Target, undecaprenyl-phosphate mannosyltransferase from the Terrabacteria group: MARRLSIVIPVFNEARYIDQVLERLRELPISREIIVVDDGSTDGTRERLQELRQQWSPDDLIIHFLAENRGKGYALREGIARASGDVVAIQDADFEYDPSELPELAAPIFEQRSRVVYGSRFRGTIQNMAPLNRAFNRVISAFASILYGQRITDEATCYKLFATPFLKSIPLQCERFEFCPEVTAKVRRRGERILELPIRYVGRTTLEGKKIRWWDGVVALWTLLRYRFWRG

Starting design, an 87-residue minibinder: HEEEEEELEEEIEAQQRYADELMERIERLMEEAGAGDDDDDYRSYGGFGEDASEEDIEEFNRLLEELFAAMFKLILLLLRRLARAAQ

In silico complex, binder last:
Amino acid sequence: MARRLSIVIPVFNEARYIDQVLERLRELPISREIIVVDDGSTDGTRERLQELRQQWSPDDLIIHFLAENRGKGYALREGIARASGDVVAIQDADFEYDPSELPELAAPIFEQRSRVVYGSRFRGTIQNMAPLNRAFNRVISAFASILYGQRITDEATCYKLFATPFLKSIPLQCERFEFCPEVTAKVRRRGERILELPIRYVGRTTLEGKKIRWWDGVVALWTLLRYRFWRG
Amino acid sequence: HEEEEEELEEEIEAQQRYADELMERIERLMEEAGAGDDDDDYRSYGGFGEDASEEDIEEFNRLLEELFAAMFKLILLLLRRLARAAQ
């Protein structure tokens, strides 16, 4: 099927937002399938997804329920395996990234001008990102740029899009938060350039943005360094 | 010269395994000390639970220092590999 977007959504305990995210994706002015992987939710998310599955065409919404929480990377790999469209996009189950931007991000891949597109928050607009998180994102992106020989302004962006056959050709091992650094490393080790386009980002809360994610940053730095030795 | 390349690659592999082991030990230590909160959307790992012992915190800091030292050594080994490839 030409020009179809597969949107992979890893979900864990997002009962508050999942309906709205799915409805906005449904309204996108492109051919798409939505692939939700529920990573063992316990807050009513599973029940809501089961209701939605009964209301939607199975051609438009695919839901895979994991028996227990396995991690975001594992859920992403399960969703990628189920993708049948020409382009895969990653979409978190929240409103921090605006789904209406996905068609523009996918266009270079549909038009065969690129096989990999990242939506860069740092080339676009950012609201409600804590200064420490902003600094971490810049450090990780600079480290990736230096290690892999391409300027990358937003390594940690949710909005990563790939030509489906290319993404499926990359053996991914991530189980938790390693997807972004792993896929970036492996794309670059294959010699593929990443096209960055500007996006809008609105963080969930300003007051609650103080949660410490520094370990995720350490994991990202190690993952980037670890896969610099990858042969594939 | 071929033996030197093999020795460099063996050292890289050994240091990589060591850093992987350190990562696993740190994550186990944080998990055993009650890190994490089930209310989070995909949990962040950044410390210990409220009841973590002083001994666990000291071991965490020691392992973290060893991890950064291992990462630094891997960067130096990468630079050696790149310098040899440029010749």

The site centred on the target's helical stretch from Trp214 to Phe229, rich in aromatic side chains and bordered by arginines. The binder laid two helices against it, while the connecting loop reached a pocket lined by the target's Pro10, Phe12, Asp39, Gly71, Lys72 and Phe177. All structures and binding effects described here were computed, not measured. Each step altered the template, meaning the best design so far, and was compared with it.

## Step 1: Glu27 and Leu78

The binder's changes were Glu27→Gln and Leu78→Met. Glu27, in the first helix, formed a salt bridge with the target's Arg176 and touched Trp215; Leu78, in the second, lay against the target's Arg228 and Phe229. Predicted binding was weaker. Neutral Gln27 lost the bridge and only grazed Trp215, while Met78 kept Phe229 alone. Either loss could have been responsible.

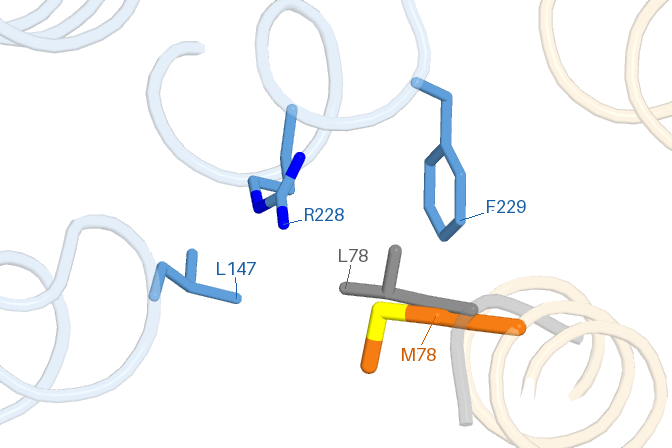
Leu78→Met beside the target's Leu147, Arg228 and Phe229, with the old side chain gray, the new one orange and target residues blue. Throughout, dashed lines are the polar contacts of just the one model drawn; a bond that most other predictions lack is treated as absent in the text.

## Step 2: Asp20 and Met23

Asp20→Trp and Met23→Val altered the binder's first helix. Asp20 hydrogen-bonded to the target's Trp222 and paired with Arg226, while Met23 spanned the target's Trp215, Val219 and Trp222. The changes were predicted to diminish binding. Trp20 touched the same partners without the polar bonds, and Val23 reached only Trp222. Charge pairing and side-chain length probably both mattered.

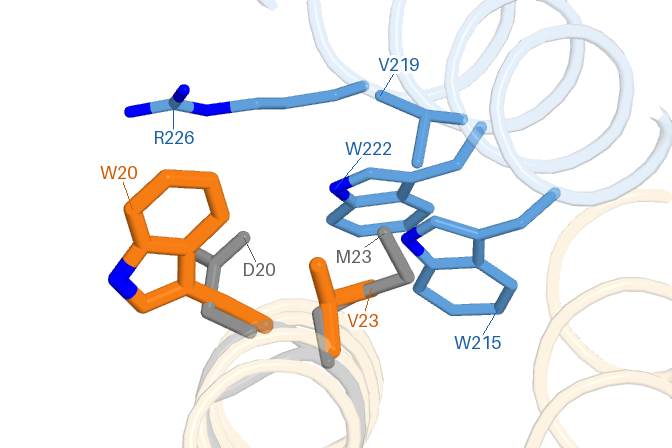
Asp20→Trp and Met23→Val with the target's Trp215, Val219, Trp222 and Arg226.

## Step 3: Tyr45 and Gly46

The binder's loop received Tyr45→Trp and Gly46→Leu. Tyr45 rested on the target's Arg176 and Trp215, and Gly46 brushed Ile212, Trp214 and Trp215. Predicted affinity was far lower, and no reliable bound structure emerged. The added bulk may have crowded the loop, or it may have needed glycine's flexibility.

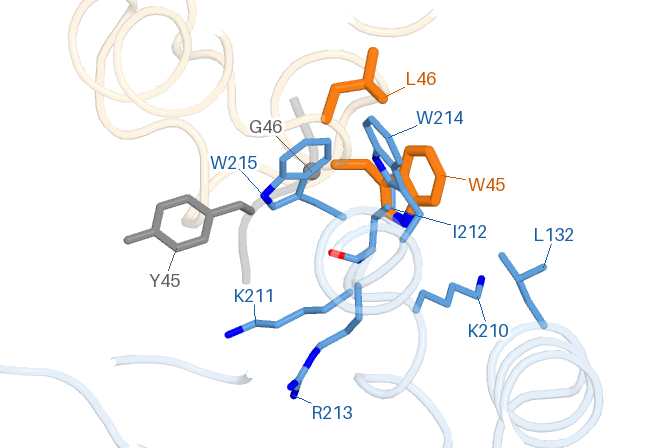
Tyr45→Trp and Gly46→Leu overlaid on the template's pose, near the target's Ile212, Arg213, Trp214 and Trp215.

## Step 4: Met71 and Leu82

Met71→Thr and Leu82→Phe fell in the binder's second helix. Met71 sat among the target's Leu221, Trp222 and Leu225, whereas Leu82 hardly reached Arg228. The pair was predicted to be very harmful. Thr71 retained only Trp222, Phe82 found no lasting partner, and the binder's Asp20 lost its hydrogen bond. Threonine was probably too short and polar for this hydrophobic patch.

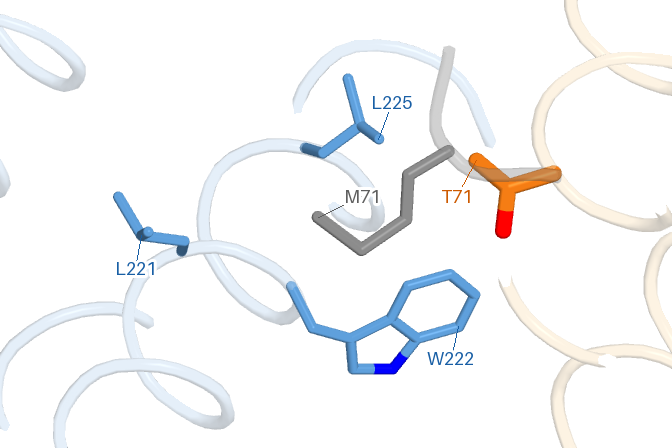
Met71→Thr facing the target's Leu221, Trp222 and Leu225.

## Step 5: Asp41 and Tyr42

Next came Asp41→Glu and Tyr42→Trp in the binder's loop. Asp41 paired with the target's Arg204 but lay near the like-charged Glu14; Tyr42 filled the pocket and hydrogen-bonded to the target's Asp39. These changes were predicted to boost binding, and the variant became the template.

Trp42 preserved the pocket contacts, including the hydrogen bond, and added the target's Val11. Glu41 left both charged neighbours, lightly touching Phe12 and Arg213. The binder's Ser44 gained a hydrogen bond to the target's Asp216, and the binder's Asp39 a backbone bond to the target's Asn13. A fuller pocket and less repulsion were both plausible causes.

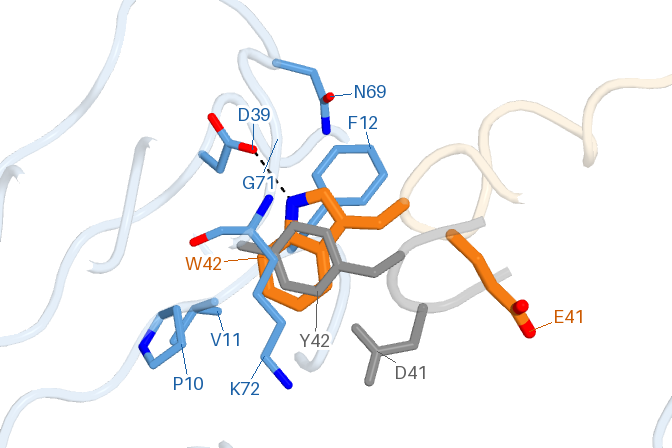
Tyr42→Trp and Asp41→Glu with the target's Pro10, Val11, Phe12, Asp39, Gly71 and Lys72.

## Step 6: Glu27 and Leu74

Glu27→Ala was combined with Leu74→Phe. The binder's Glu27 bonded to the target's Arg176 and Trp215, and its Leu74 nestled against Trp222, Leu225 and Phe229. Predicted binding was much weaker. Ala27 made no stable contact, Phe74 traded Phe229 for Arg226, and the binder's Met71 slipped off Leu221 and Leu225. The larger ring may have disturbed neighbouring packing, compounding the loss of glutamate.

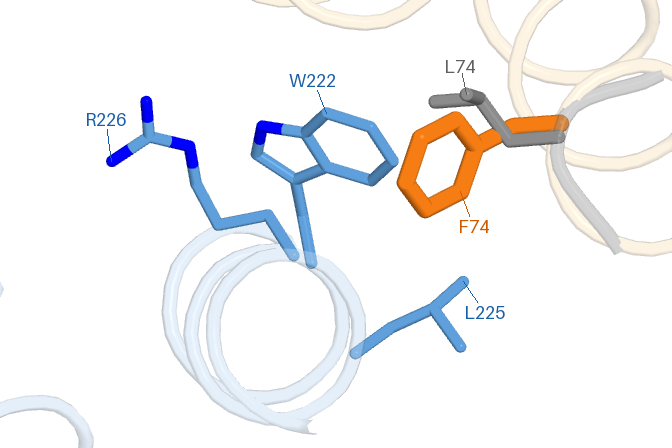
Leu74→Phe near the target's Trp222, Leu225 and Arg226, with the old binder overlaid on the new pose.

## Step 7: Ile12 and Ile26

Ile12→Phe and Ile26→Tyr put rings on the binder's first helix, where the isoleucines touched the target's Phe229 and Trp215, respectively. Predicted affinity fell sharply, and the binder could not be placed with confidence. One or both positions may have lacked room for an aromatic side chain.

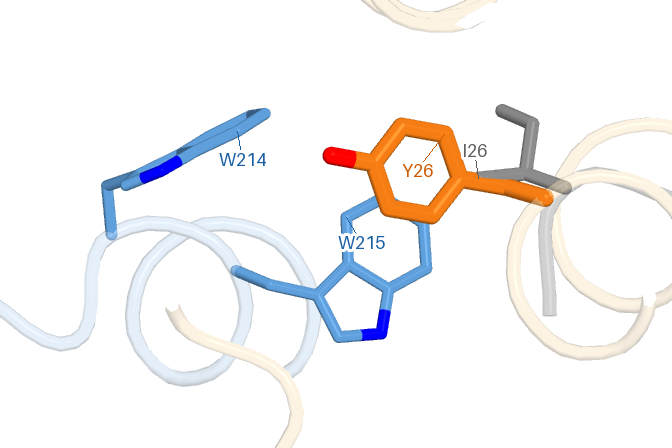
Ile26→Tyr beside the target's Trp214 and Trp215.

## Step 8: Ser44 and Leu82

The binder took Ser44→Trp and Leu82→Val. Ser44, in the loop, touched the target's Phe177 and Arg213 and hydrogen-bonded to Asp216; Leu82 only skimmed Arg228. This combination was predicted to diminish binding greatly. Trp44 merely grazed Phe177, Val82 had no consistent contact, and the binder's Tyr45 left the target's Trp215. Accommodating tryptophan may have displaced the loop.

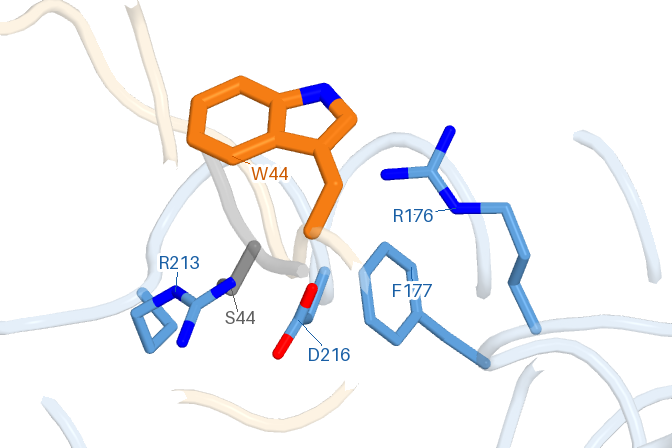
Ser44→Trp among the target's Arg176, Phe177, Arg213 and Asp216.

## Step 9: Leu64 and Leu67

In the binder's second helix, Leu64→Tyr and Leu67→Val replaced residues lying against the target's Trp214 and Trp215, respectively. Much weaker binding was predicted, with no dependable pose. Tyrosine might have been too bulky or polar here, and β-branched valine generally suits a helix less well than leucine.

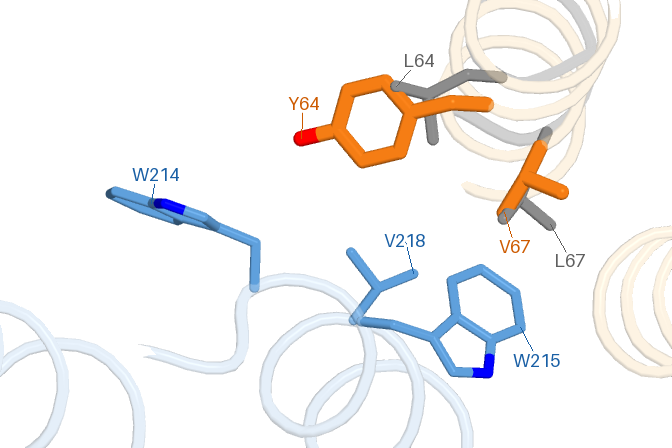
Leu64→Tyr and Leu67→Val near the target's Trp214, Trp215 and Val218.

## Step 10: Ala19 and Trp42

Ala19→Val accompanied Trp42→Tyr. The binder's Ala19 sat against the target's Trp222, and its Trp42 occupied the pocket. Predicted affinity was far lower, and the docking was uncertain. Since tyrosine had fitted the pocket in the starting design, suspicion fell on valine crowding Trp222, although that change was not tested alone.

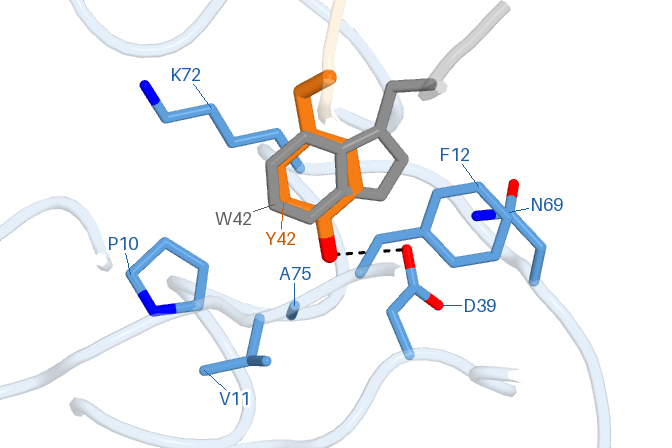
Trp42→Tyr with the target's Pro10, Val11, Phe12, Asp39 and Lys72.

## Step 11: Glu41 and Leu64

Glu41→Leu was paired with Leu64→Tyr. The binder's Glu41 brushed the target's Phe12 and Arg213, while its Leu64 met Trp214. The changes were predicted to be severely harmful, leaving no trustworthy complex. Tyr64 was shared with step 9, which suggested a poor fit beside Trp214, but removing the loop's charge could also have contributed.

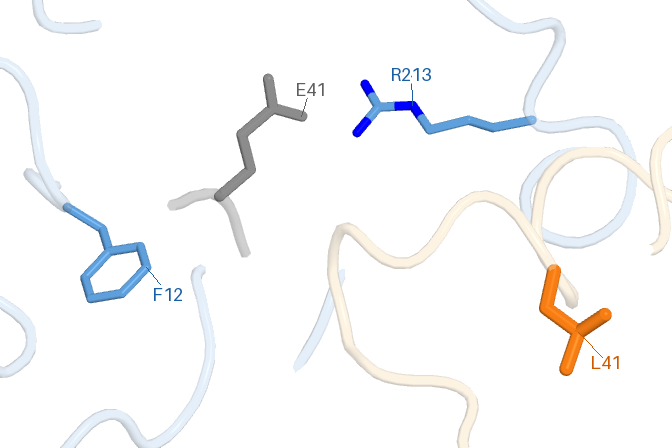
Glu41→Leu overlaid on the template's pose, beside the target's Phe12 and Arg213.

## Step 12: Phe60 and Leu78

Phe60→Arg and Leu78→Val altered the binder's second helix. Phe60 leaned on the target's Trp214, and Leu78 on Arg228 and Phe229. Predicted binding weakened considerably. Arg60 still touched Trp214, but Val78 lost Arg228, and the binder's loop gave up contacts with the target's Asn13 and Trp215. Arginine was perhaps a poor substitute for a nonpolar ring, and valine too short.

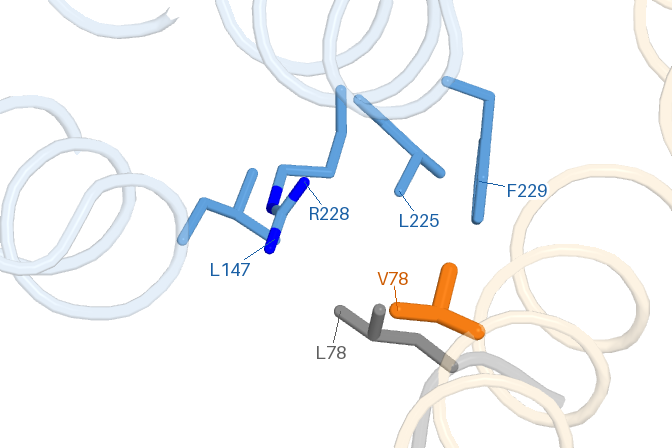
Leu78→Val with the target's Leu147, Leu225, Arg228 and Phe229.

## Step 13: Glu41 and Arg81

Glu41→Gln and Arg81→Ala each removed a charge from the binder. Glu41 lay loosely by the target's Phe12 and Arg213, and Arg81, late in the second helix, touched Phe229. The predicted affinity dropped steeply, and no convincing pose remained. These modest contacts did not explain so large an effect.

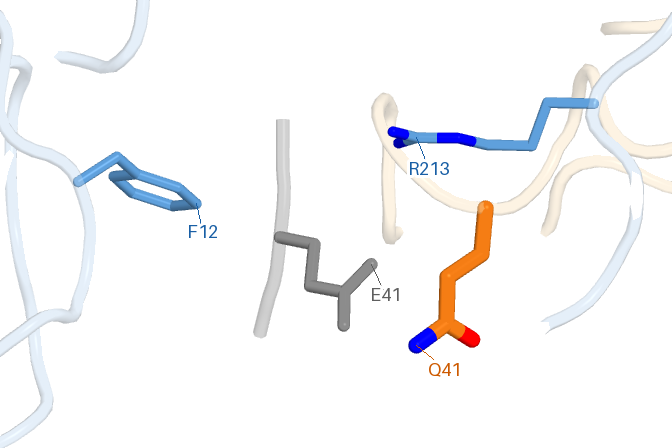
Glu41→Gln overlaid on the template's pose, near the target's Phe12 and Arg213.

## Step 14: Gln16 and Trp42

Gln16→Arg came with Trp42→Tyr. Gln16, in the binder's first helix, touched the target's Phe229, while Trp42 held the pocket. Binding was predicted to be weaker. Arg16 reached the target's Trp222 and Trp230 but brought positive charge near Arg226. Tyr42 kept the hydrogen bond to the target's Asp39 yet lost Phe177. Repulsion and a less completely filled pocket were both possible causes.

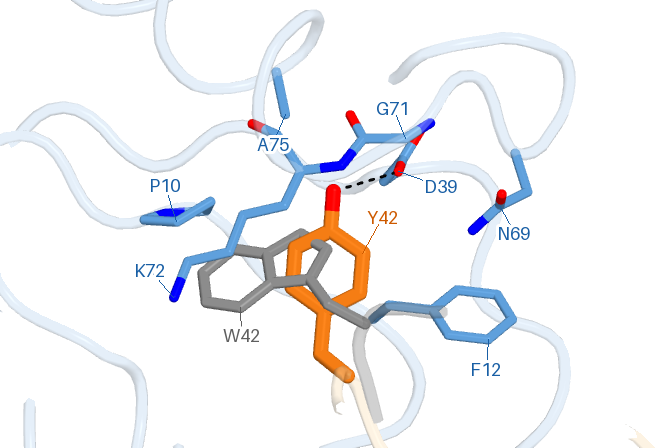
Trp42→Tyr among the target's Pro10, Phe12, Asp39, Gly71 and Lys72, with the old binder overlaid on the new pose.

## Step 15: Met30 and Leu78

The changes were Met30→Ser and Leu78→Pro. The binder's Met30 covered part of the target's Trp215, and its Leu78 met Arg228 and Phe229. Together they were predicted to be harmful. Ser30 made no lasting contact, and Pro78, like methionine and valine before it, kept only Phe229. Reduced packing was a likely cost, and proline may also have strained the helix.

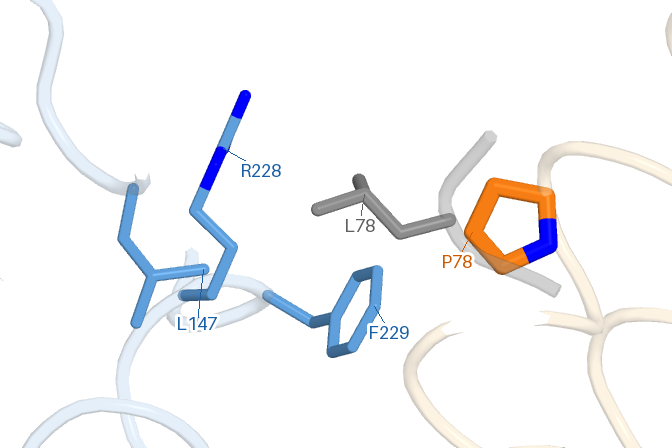
Leu78→Pro beside the target's Leu147, Arg228 and Phe229.

## Step 16: Gln16 and Ser44

Gln16→Leu was made with Ser44→Pro. The binder's Gln16 touched the target's Phe229, while its Ser44 contacted Phe177 and Arg213 and hydrogen-bonded to Asp216. Predicted binding was stronger, and this variant became the template.

Leu16 lay against both Phe229 and Arg226, offering nonpolar surface without the charge arginine had brought. Pro44 had no stable target contact, but the binder's neighbouring Arg43 now touched Phe177 and formed a salt bridge with Asp216. Unlike bulky tryptophan, proline may have held the loop in a useful shape. The two contributions could not be separated.

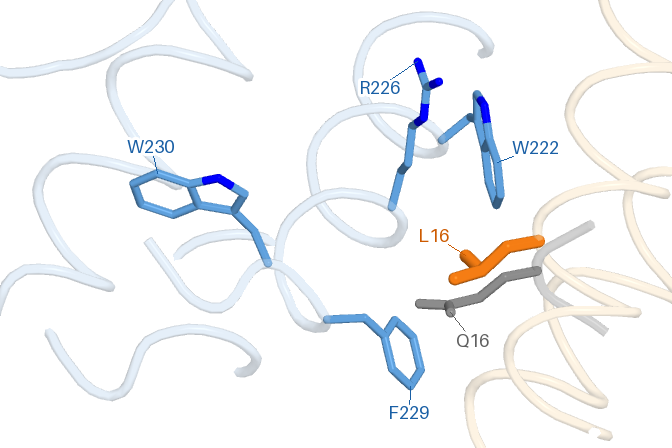
Gln16→Leu with the target's Trp222, Arg226, Phe229 and Trp230.

## Step 17: Asp37 and Arg81

Asp37→Ser was joined by Arg81→Ala. Asp37, in the binder's loop, had no regular target partner, and Arg81 lay near the target's like-charged Arg231. The pair was predicted to diminish binding drastically, and the pose became unreliable. The contacts offered no explanation, though Ala81 was shared with step 13, hinting that this arginine mattered.

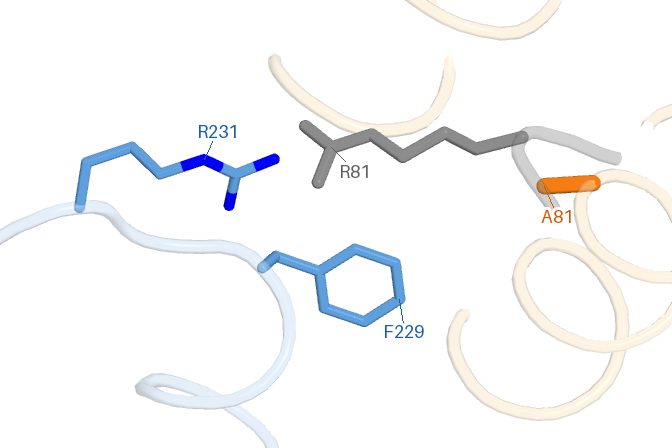
Arg81→Ala near the target's Phe229 and Arg231.

## The resulting design

The best design came from step 16 and carried Gln16→Leu, Asp41→Glu, Tyr42→Trp and Ser44→Pro. Its predicted binding was far stronger than that of the starting design, and its interface was modelled with confidence.

Final sequence: HEEEEEELEEEIEAQLRYADELMERIERLMEEAGAGDDDDEWRPYGGFGEDASEEDIEEFNRLLEELFAAMFKLILLLLRRLARAAQ

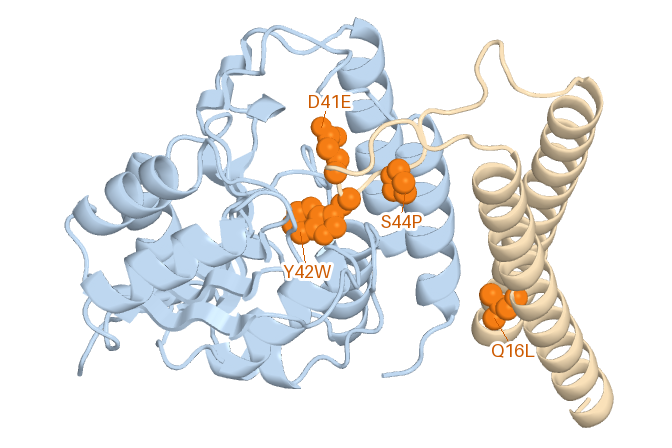
The whole final complex, with the target pale blue, the binder pale orange and side chains that differ from the start as orange spheres.

## What the target wanted

The predictions favored mainly hydrophobic cover for the target's aromatic stretch. The binder's Phe60 and Leu64 served Trp214; its Met23, Ile26 and Met30 served Trp215; its small Ala19 and long Met71 met Trp222; and its Ile12, Leu16, Leu74 and Leu78 surrounded Phe229. Polar support came from the binder's Asp20, bonded to Trp222 and Arg226, and Glu27, bonded to Trp215.

In the binder's loop, they favored a large aromatic hydrogen-bond donor at 42, with tryptophan in the best design, an acidic residue at 41, and proline at 44 beside an Arg43 paired with the target's Asp216.

Because changes came in pairs, the warnings remained tentative. The predictions disfavored shortening binder positions 23, 30, 71 or 78, enlarging 12, 19, 26, 44 to 46, 64 or 74, removing the acids at 20 or 27, placing positive charge near the target's Arg226, and trimming the binder's Arg81 to alanine.